# An antibody Fv against a DUF1858 domain-containing protein

The starting design was an antibody Fv modelled against a DUF1858 domain-containing protein from Fervidobacteriaceae. All structures were predictions, and every binding outcome was inferred from them rather than measured.

Target sequence: MSGNVYINENTSFEKIAEYFPYLIQPLLEKGIKVIVCGDVKWGTIGEEIEKMGLKKEDILKELNEIAQKNGGPVRSLKLDL

Starting design: VH: QVQLQESGPGLVKPSETLSLTCTVSGFSLSQRRGHWVRQAPGKGLEWLGVIRGRGRTKYNTPFTSRLTISVDTSKNQFSLKLSSVTAADTAVYYCARSDMLYLSHWGQGTLVTVSS VL: EIVLTQSPDFQSVTPKEKVTITCRASQSVIPDLHWYQQKPDQSPKLLIKHVDELASGIPSRFSGSGSGTDFTLTINSLEAEDAATYYCQQRENHTLTFGQGTKLEIK

Co-folded model of the target and the binder:
């Protein structure tokens, strides 16, 4: 089994910030800011990947591999918005 | 003690603007998001929108042309204005606070009737 | 837009029975699926958060489960005070969606 699918193109930045904060730094390294000026970015990861002209399948696969290695969603490392 | 309290007129005439205020205590609107939810008699819960302390909002799609939510963090209040009301807008209106992605605390609700 | 569909809409129940309510999401929402209880003439109250985590003060006869798109609220031994309407909820891109509700009444 290739692992759970935690992140898809419709996953919001709000969910990433609240449940998958360990993705914030990897996404920043790809030029994708989850938090902008102290605010969680509006919209979905899929929309941002398309806007940047990146390969959606490749990015989502990598994010899910990172999420699997981190044990999926966390509930104690949340931004209070 | 976290508390939310709705206030405003219980009767509004058709075509006019419904206006409500939620007064909060026990937390700061600069740190938490405020929501409006309504429930028509005998019906389910209908989310109207959300606001954060810096005034950014998101509205449920059917309401985008009629709904304004605003916040006054110095008074710990956020407000609802729904323009051009009809009988279909008769409902109990709740304010609520979200923790993360769920509504942890709710006001007691206020009935607003739209009638001539 | 994520649609939450609850089943059944209405159920007449007997005390001490096990009751199961379902919520189906149009796409995966895990772990962002929460349950509320609304007793007659009262505000909704948070019952379960994050699929299976009981909110503070909620009796252990309530439980939640599910994965992917299919979620279940269970009341293991129904009490008369559990007669209420139950709603599931999720939030995506700052937009919050409720299921249509499931009303439980005592026979």

H: and L: mark the binder's heavy and light chains, and unprefixed residues belong to the target. Numbering runs sequentially along each chain, not by an antibody scheme.

The Fv sat across helical residues Glu14, Lys15, Glu18 and Tyr19. H:Arg33 and L:Arg91 formed salt bridges with Glu14, while L:Asp32 and L:Glu92 paired with Lys15. CDR-H3 lay against Glu18 and Tyr19, and L:Pro31 and L:His50 also met Tyr19. In the target's loops, CDR-H2 reached Asp39 and Trp42, and L:Asp52 paired with Arg75. Each design was compared with the template, meaning the best design so far.

## CDR-L1 and CDR-H1

When L:Val29→Gln was applied, predicted binding went down. The valine had only grazed Lys15, and the glutamine variant could not be placed reliably, so contacts offered no explanation.

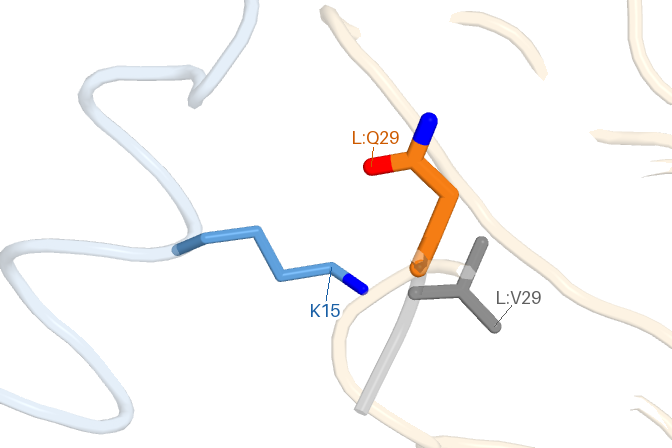
L:Val29→Gln near Lys15, with the old side chain gray, the new one orange and target residues blue. Here and below, any dashes link polar atoms that lie close in one sampled model; some don't hold up in repeat predictions, and the text doesn't count them.

The H:Arg33→Tyr form was predicted to grip the target about as tightly as the template. A salt bridge to Glu14 became a hydrogen bond, and the ring rested against Glu14 and Trp42. Packing may have offset the lost charge pair. The template stayed unchanged.

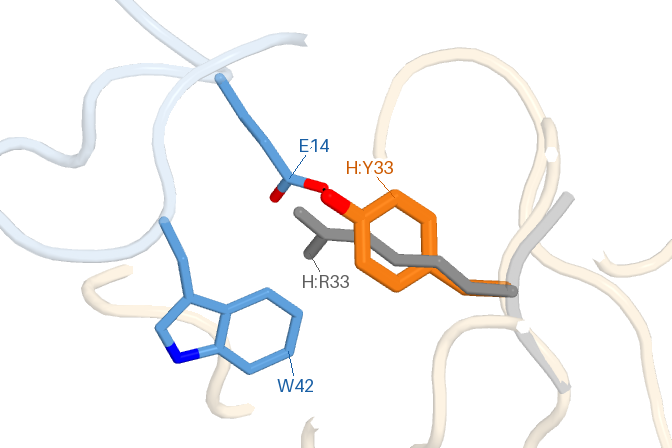
H:Arg33→Tyr with Glu14 and Trp42, the old binder overlaid on the new pose.

Scored L:Pro31→Ile. Predicted verdict: gain. Isoleucine kept proline's contacts with Tyr19 and Pro73, reached Arg75 and added a backbone hydrogen bond to Tyr19, while L:Ile30 met Tyr6. Replacing proline frees a backbone NH, which may have helped alongside the branched side chain's reach. This design became the template.

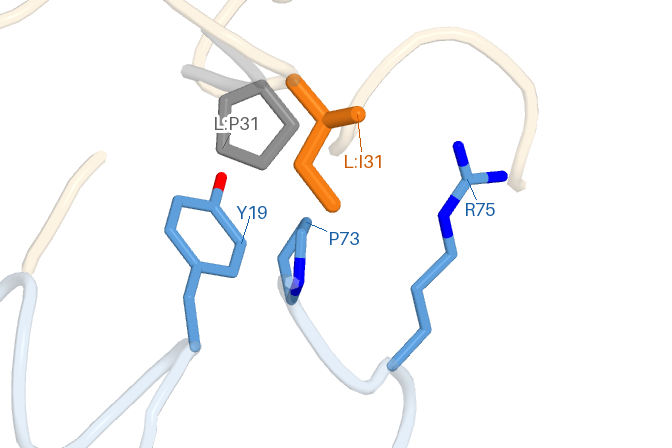
L:Pro31→Ile among Tyr19, Pro73 and Arg75.

## Around Lys15, Glu18 and Tyr19

With L:Glu92→Arg, modelled binding weakened. In CDR-L3, the glutamate had paired with Lys15, touched Asn10 and hydrogen-bonded to the Thr11 backbone. Arginine merely brushed Asn10, Glu14 and Thr44, its positive charge probably unwelcome near the lysine.

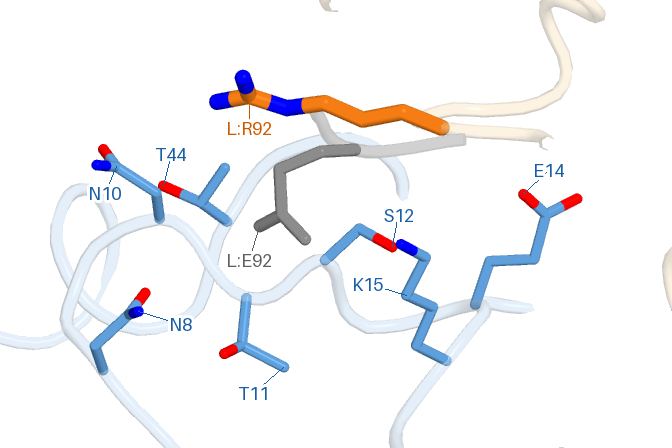
L:Glu92→Arg with Asn10, Thr11, Glu14, Lys15 and Thr44.

When H:Leu101→Met was applied, predicted binding stayed roughly flat. The flexible CDR-H3 methionine kept leucine's contacts with Glu14, Glu18 and Tyr19 and added Lys15. The pose shifted, with apparently offsetting effects: H:Arg56 gained a salt bridge to Asp39, but H:Met100 left Val40 and L:Ile30 left Tyr6. Leucine was retained.

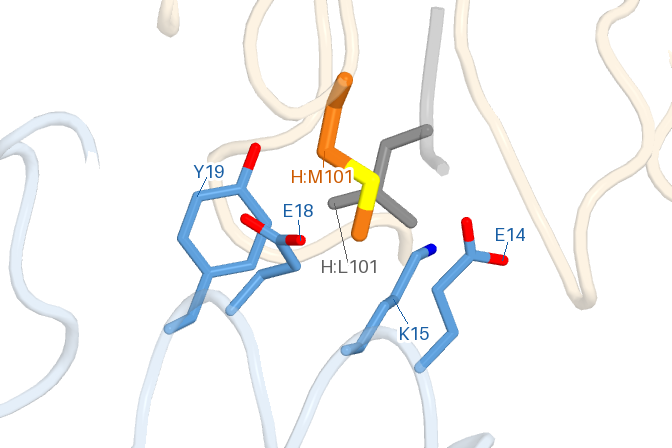
H:Leu101→Met beside Glu14, Lys15, Glu18 and Tyr19.

The L:Ile31→Tyr form was predicted to hold the target less tightly. Tyrosine made the same contacts with Tyr19, Pro73 and Arg75, but L:Ile30 lost Tyr6 and L:Glu92 lost Asn10. The bulkier ring may have been accommodated at the expense of packing elsewhere.

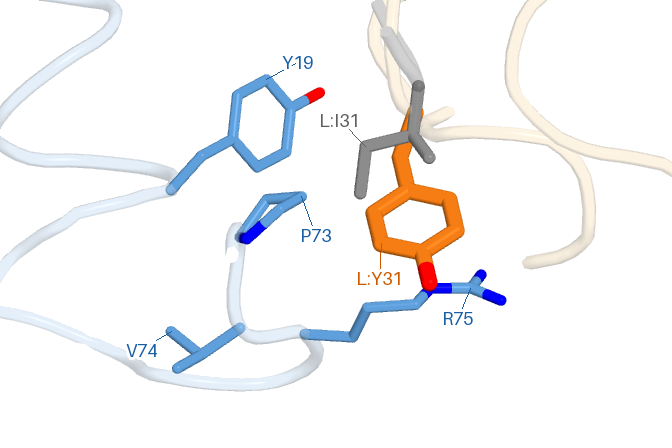
L:Ile31→Tyr with Tyr19, Pro73, Val74 and Arg75.

Scored L:Asp32→Glu. Computed verdict: loss. Either acid at this CDR-L1 position paired with Lys15 and lay against Tyr19. However, L:Ile31 lost its backbone hydrogen bond to Tyr19 and L:His50 its packing against Glu18, suggesting that the extra methylene disturbed a close fit.

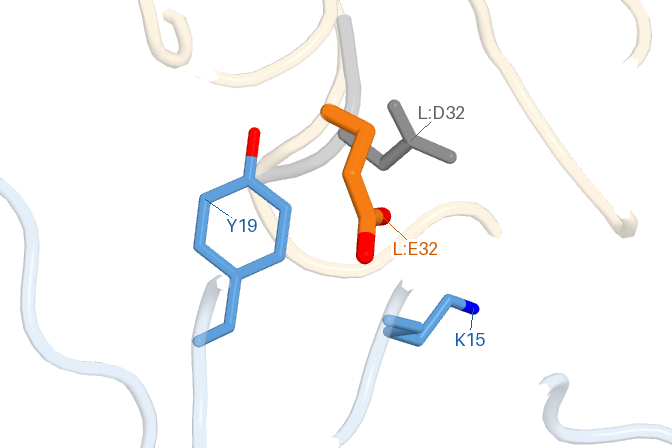
L:Asp32→Glu beside Lys15 and Tyr19.

With H:Leu101→His, predicted binding weakened. Histidine stayed against Glu18 and Tyr19 and hydrogen-bonded to Glu18, but lost leucine's contact with Glu14 as the pose shifted. Since methionine had been tolerated despite also shifting the pose, this site appeared to prefer a nonpolar chain to a polar ring.

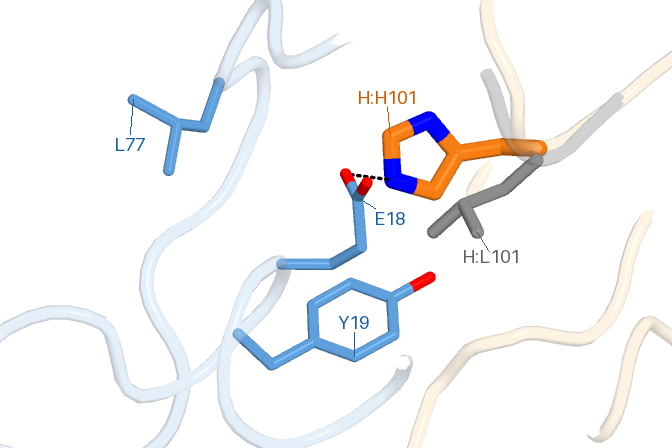
H:Leu101→His with Glu18, Tyr19 and Leu77, the old binder overlaid on the new pose.

## CDR-H1 near Glu14 and Trp42

When H:Arg33→Tyr was applied to the template carrying L:Ile31, predicted binding went up. The Glu14 salt bridge disappeared and tyrosine only skimmed Asp39 and Trp42, so its own contacts did not explain the gain. The benefit may have been indirect: H:Lys58 met Trp42, and L:Asn93 hydrogen-bonded to the Gly43 backbone. The substitution, neutral in the starting design, was now carried forward.

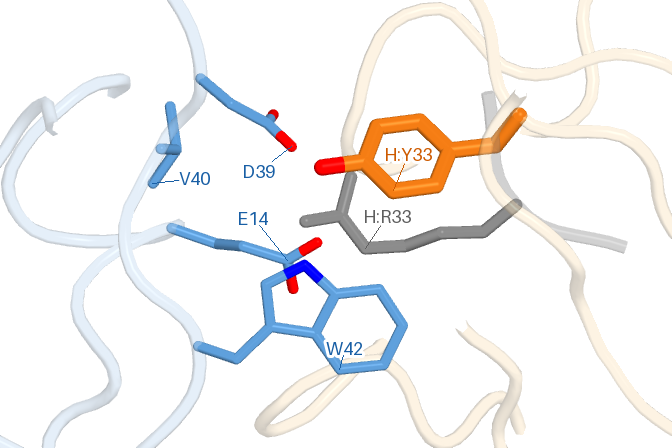
H:Arg33→Tyr with Glu14, Asp39, Val40 and Trp42.

## The light chain around Tyr19

The L:Ile31→Gly form was predicted to grip far less tightly. The backbone hydrogen bond to Tyr19 survived, but packing against Tyr19, Pro73 and Arg75 vanished. The side chain therefore seemed central to isoleucine's value, although glycine may also have loosened the loop.

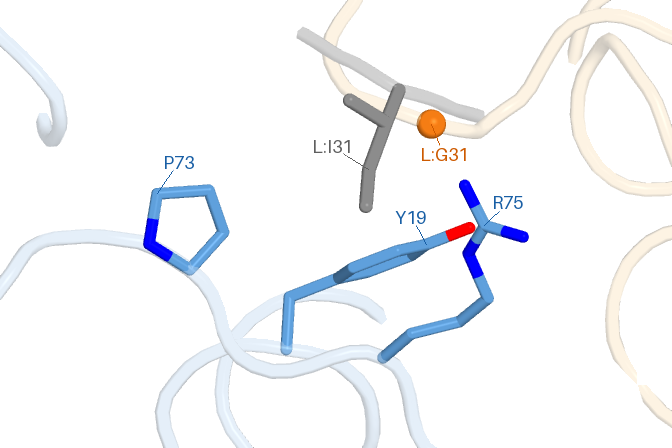
L:Ile31→Gly among Tyr19, Pro73 and Arg75.

Scored L:His50→Tyr. Predicted verdict: large loss. The CDR-L2 histidine had touched Glu18 and Tyr19 and hydrogen-bonded to the latter. Tyrosine bonded to Glu18 and reached Arg75 but gave up Tyr19, while L:Ile31 lost Pro73. The larger ring probably did not fit histidine's place beside Tyr19.

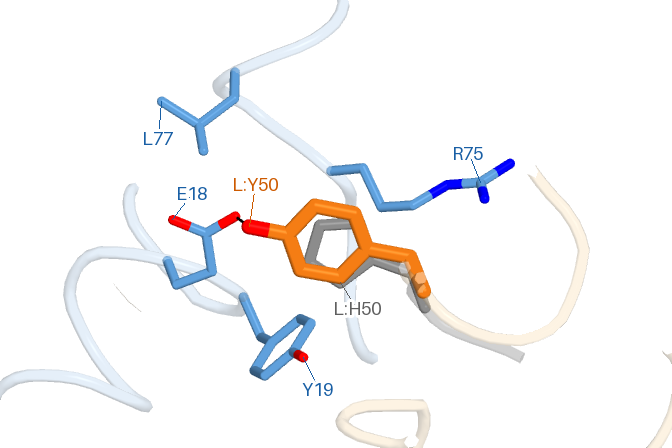
L:His50→Tyr with Glu18, Tyr19, Arg75 and Leu77.

## CDR-L3 and CDR-H2

With L:Asn93→Tyr, computed binding weakened. Asparagine had sat against Gly43 and hydrogen-bonded to its backbone, whereas tyrosine made only glancing contact with Asn10, Ser12 and Thr44. A small amide apparently suited this loop better.

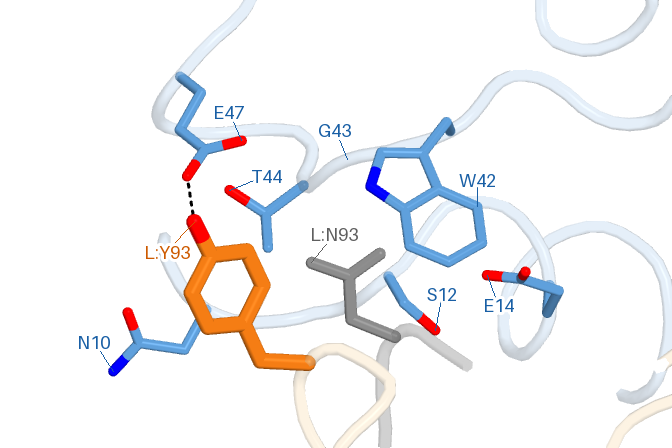
L:Asn93→Tyr near Asn10, Ser12, Gly43 and Thr44.

When L:Arg91→Tyr was applied, predicted binding went down. The salt bridge with Glu14 gave way to a hydrogen bond, plus a backbone hydrogen bond to Lys15. L:Ile31 and L:Asn93 also lost their hydrogen bonds to Tyr19 and Gly43, respectively. A neutral ring seemed a poor replacement for the remaining arginine partner of Glu14.

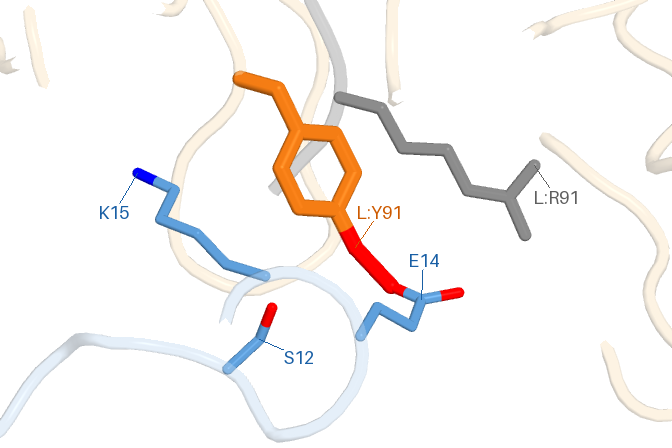
L:Arg91→Tyr with Ser12, Glu14 and Lys15.

The H:Arg56→His form was predicted to grip more tightly. Both residues leaned on Trp42, but H:Tyr33 now hydrogen-bonded to Glu14 and packed against Glu14 and Trp42. The compact histidine may have let that tyrosine settle, outweighing losses that included the salt bridge from H:Arg52 to Asp39. This design became the template.

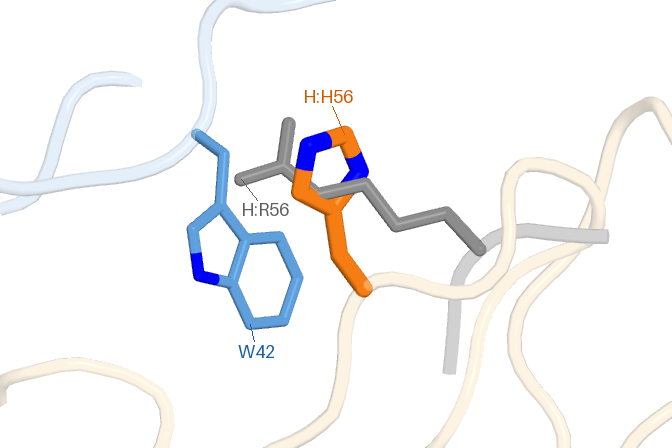
H:Arg56→His beside Trp42.

Scored L:His94→Tyr. Predicted verdict: neutral. Tyrosine preserved the contacts with Trp42 and Gly43 but traded a hydrogen bond to Glu14 for packing against Ser12 and Glu14, while H:Arg52 regained Asp39. The exchange apparently balanced out, and histidine was retained.

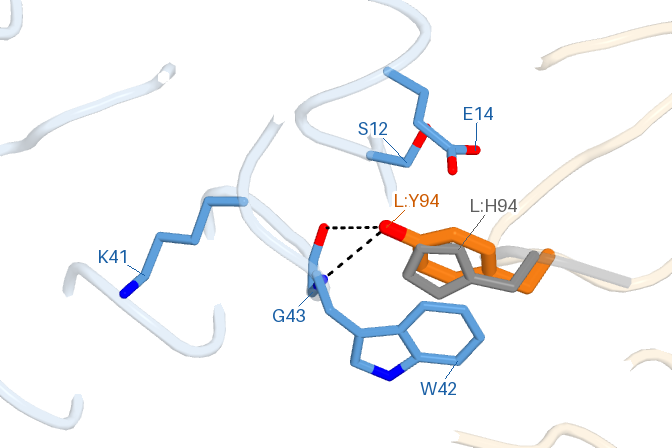
L:His94→Tyr with Ser12, Glu14, Trp42 and Gly43.

With L:Glu92→Asp, modelled binding held about steady. In this template the glutamate rested on Asn10 without its earlier Lys15 salt bridge, so there was probably little to lose. The shorter acid lightly touched both residues and was not carried forward.

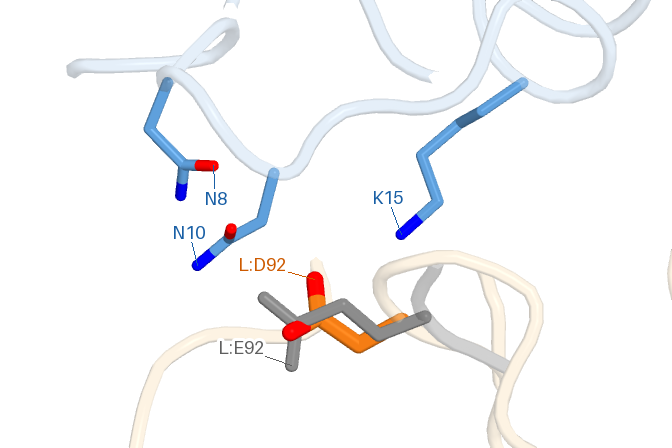
L:Glu92→Asp near Asn8, Asn10 and Lys15.

## The whole interface

The best design combined L:Pro31→Ile, H:Arg33→Tyr and H:Arg56→His. It was predicted to bind far better than the start, and its interface was modelled with confidence.

Final design: VH: QVQLQESGPGLVKPSETLSLTCTVSGFSLSQRYGHWVRQAPGKGLEWLGVIRGRGHTKYNTPFTSRLTISVDTSKNQFSLKLSSVTAADTAVYYCARSDMLYLSHWGQGTLVTVSS VL: EIVLTQSPDFQSVTPKEKVTITCRASQSVIIDLHWYQQKPDQSPKLLIKHVDELASGIPSRFSGSGSGTDFTLTINSLEAEDAATYYCQQRENHTLTFGQGTKLEIK

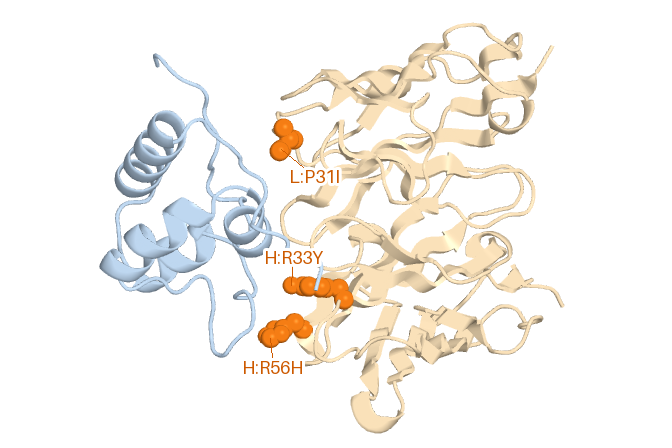
The final complex, with the target pale blue, the binder pale orange and side chains that differ from the start as orange spheres.

The predictions favored a close fit around Tyr19, where the largest losses arose. That meant a branched hydrophobic residue, L:Ile31, spanning Tyr19, Pro73 and Arg75; a compact hydrogen-bonding ring, L:His50; and a nonpolar leucine or methionine at H:101. Along the helix they favored complementary charges, with the short acid L:Asp32 at Lys15 and L:Arg91 at Glu14.

Around Trp42 they favored rings: H:Tyr33 once L:Ile31 was present, H:His56, and histidine or tyrosine at L:94. Nearby, L:93 did better with a small polar residue, and L:92 accepted either acid.

The predictions argued against removing or enlarging the L:Ile31 side chain, lengthening L:Asp32, reversing the charge at L:92, and placing glutamine at L:29, histidine at H:101 or tyrosine at L:50, L:91 or L:93.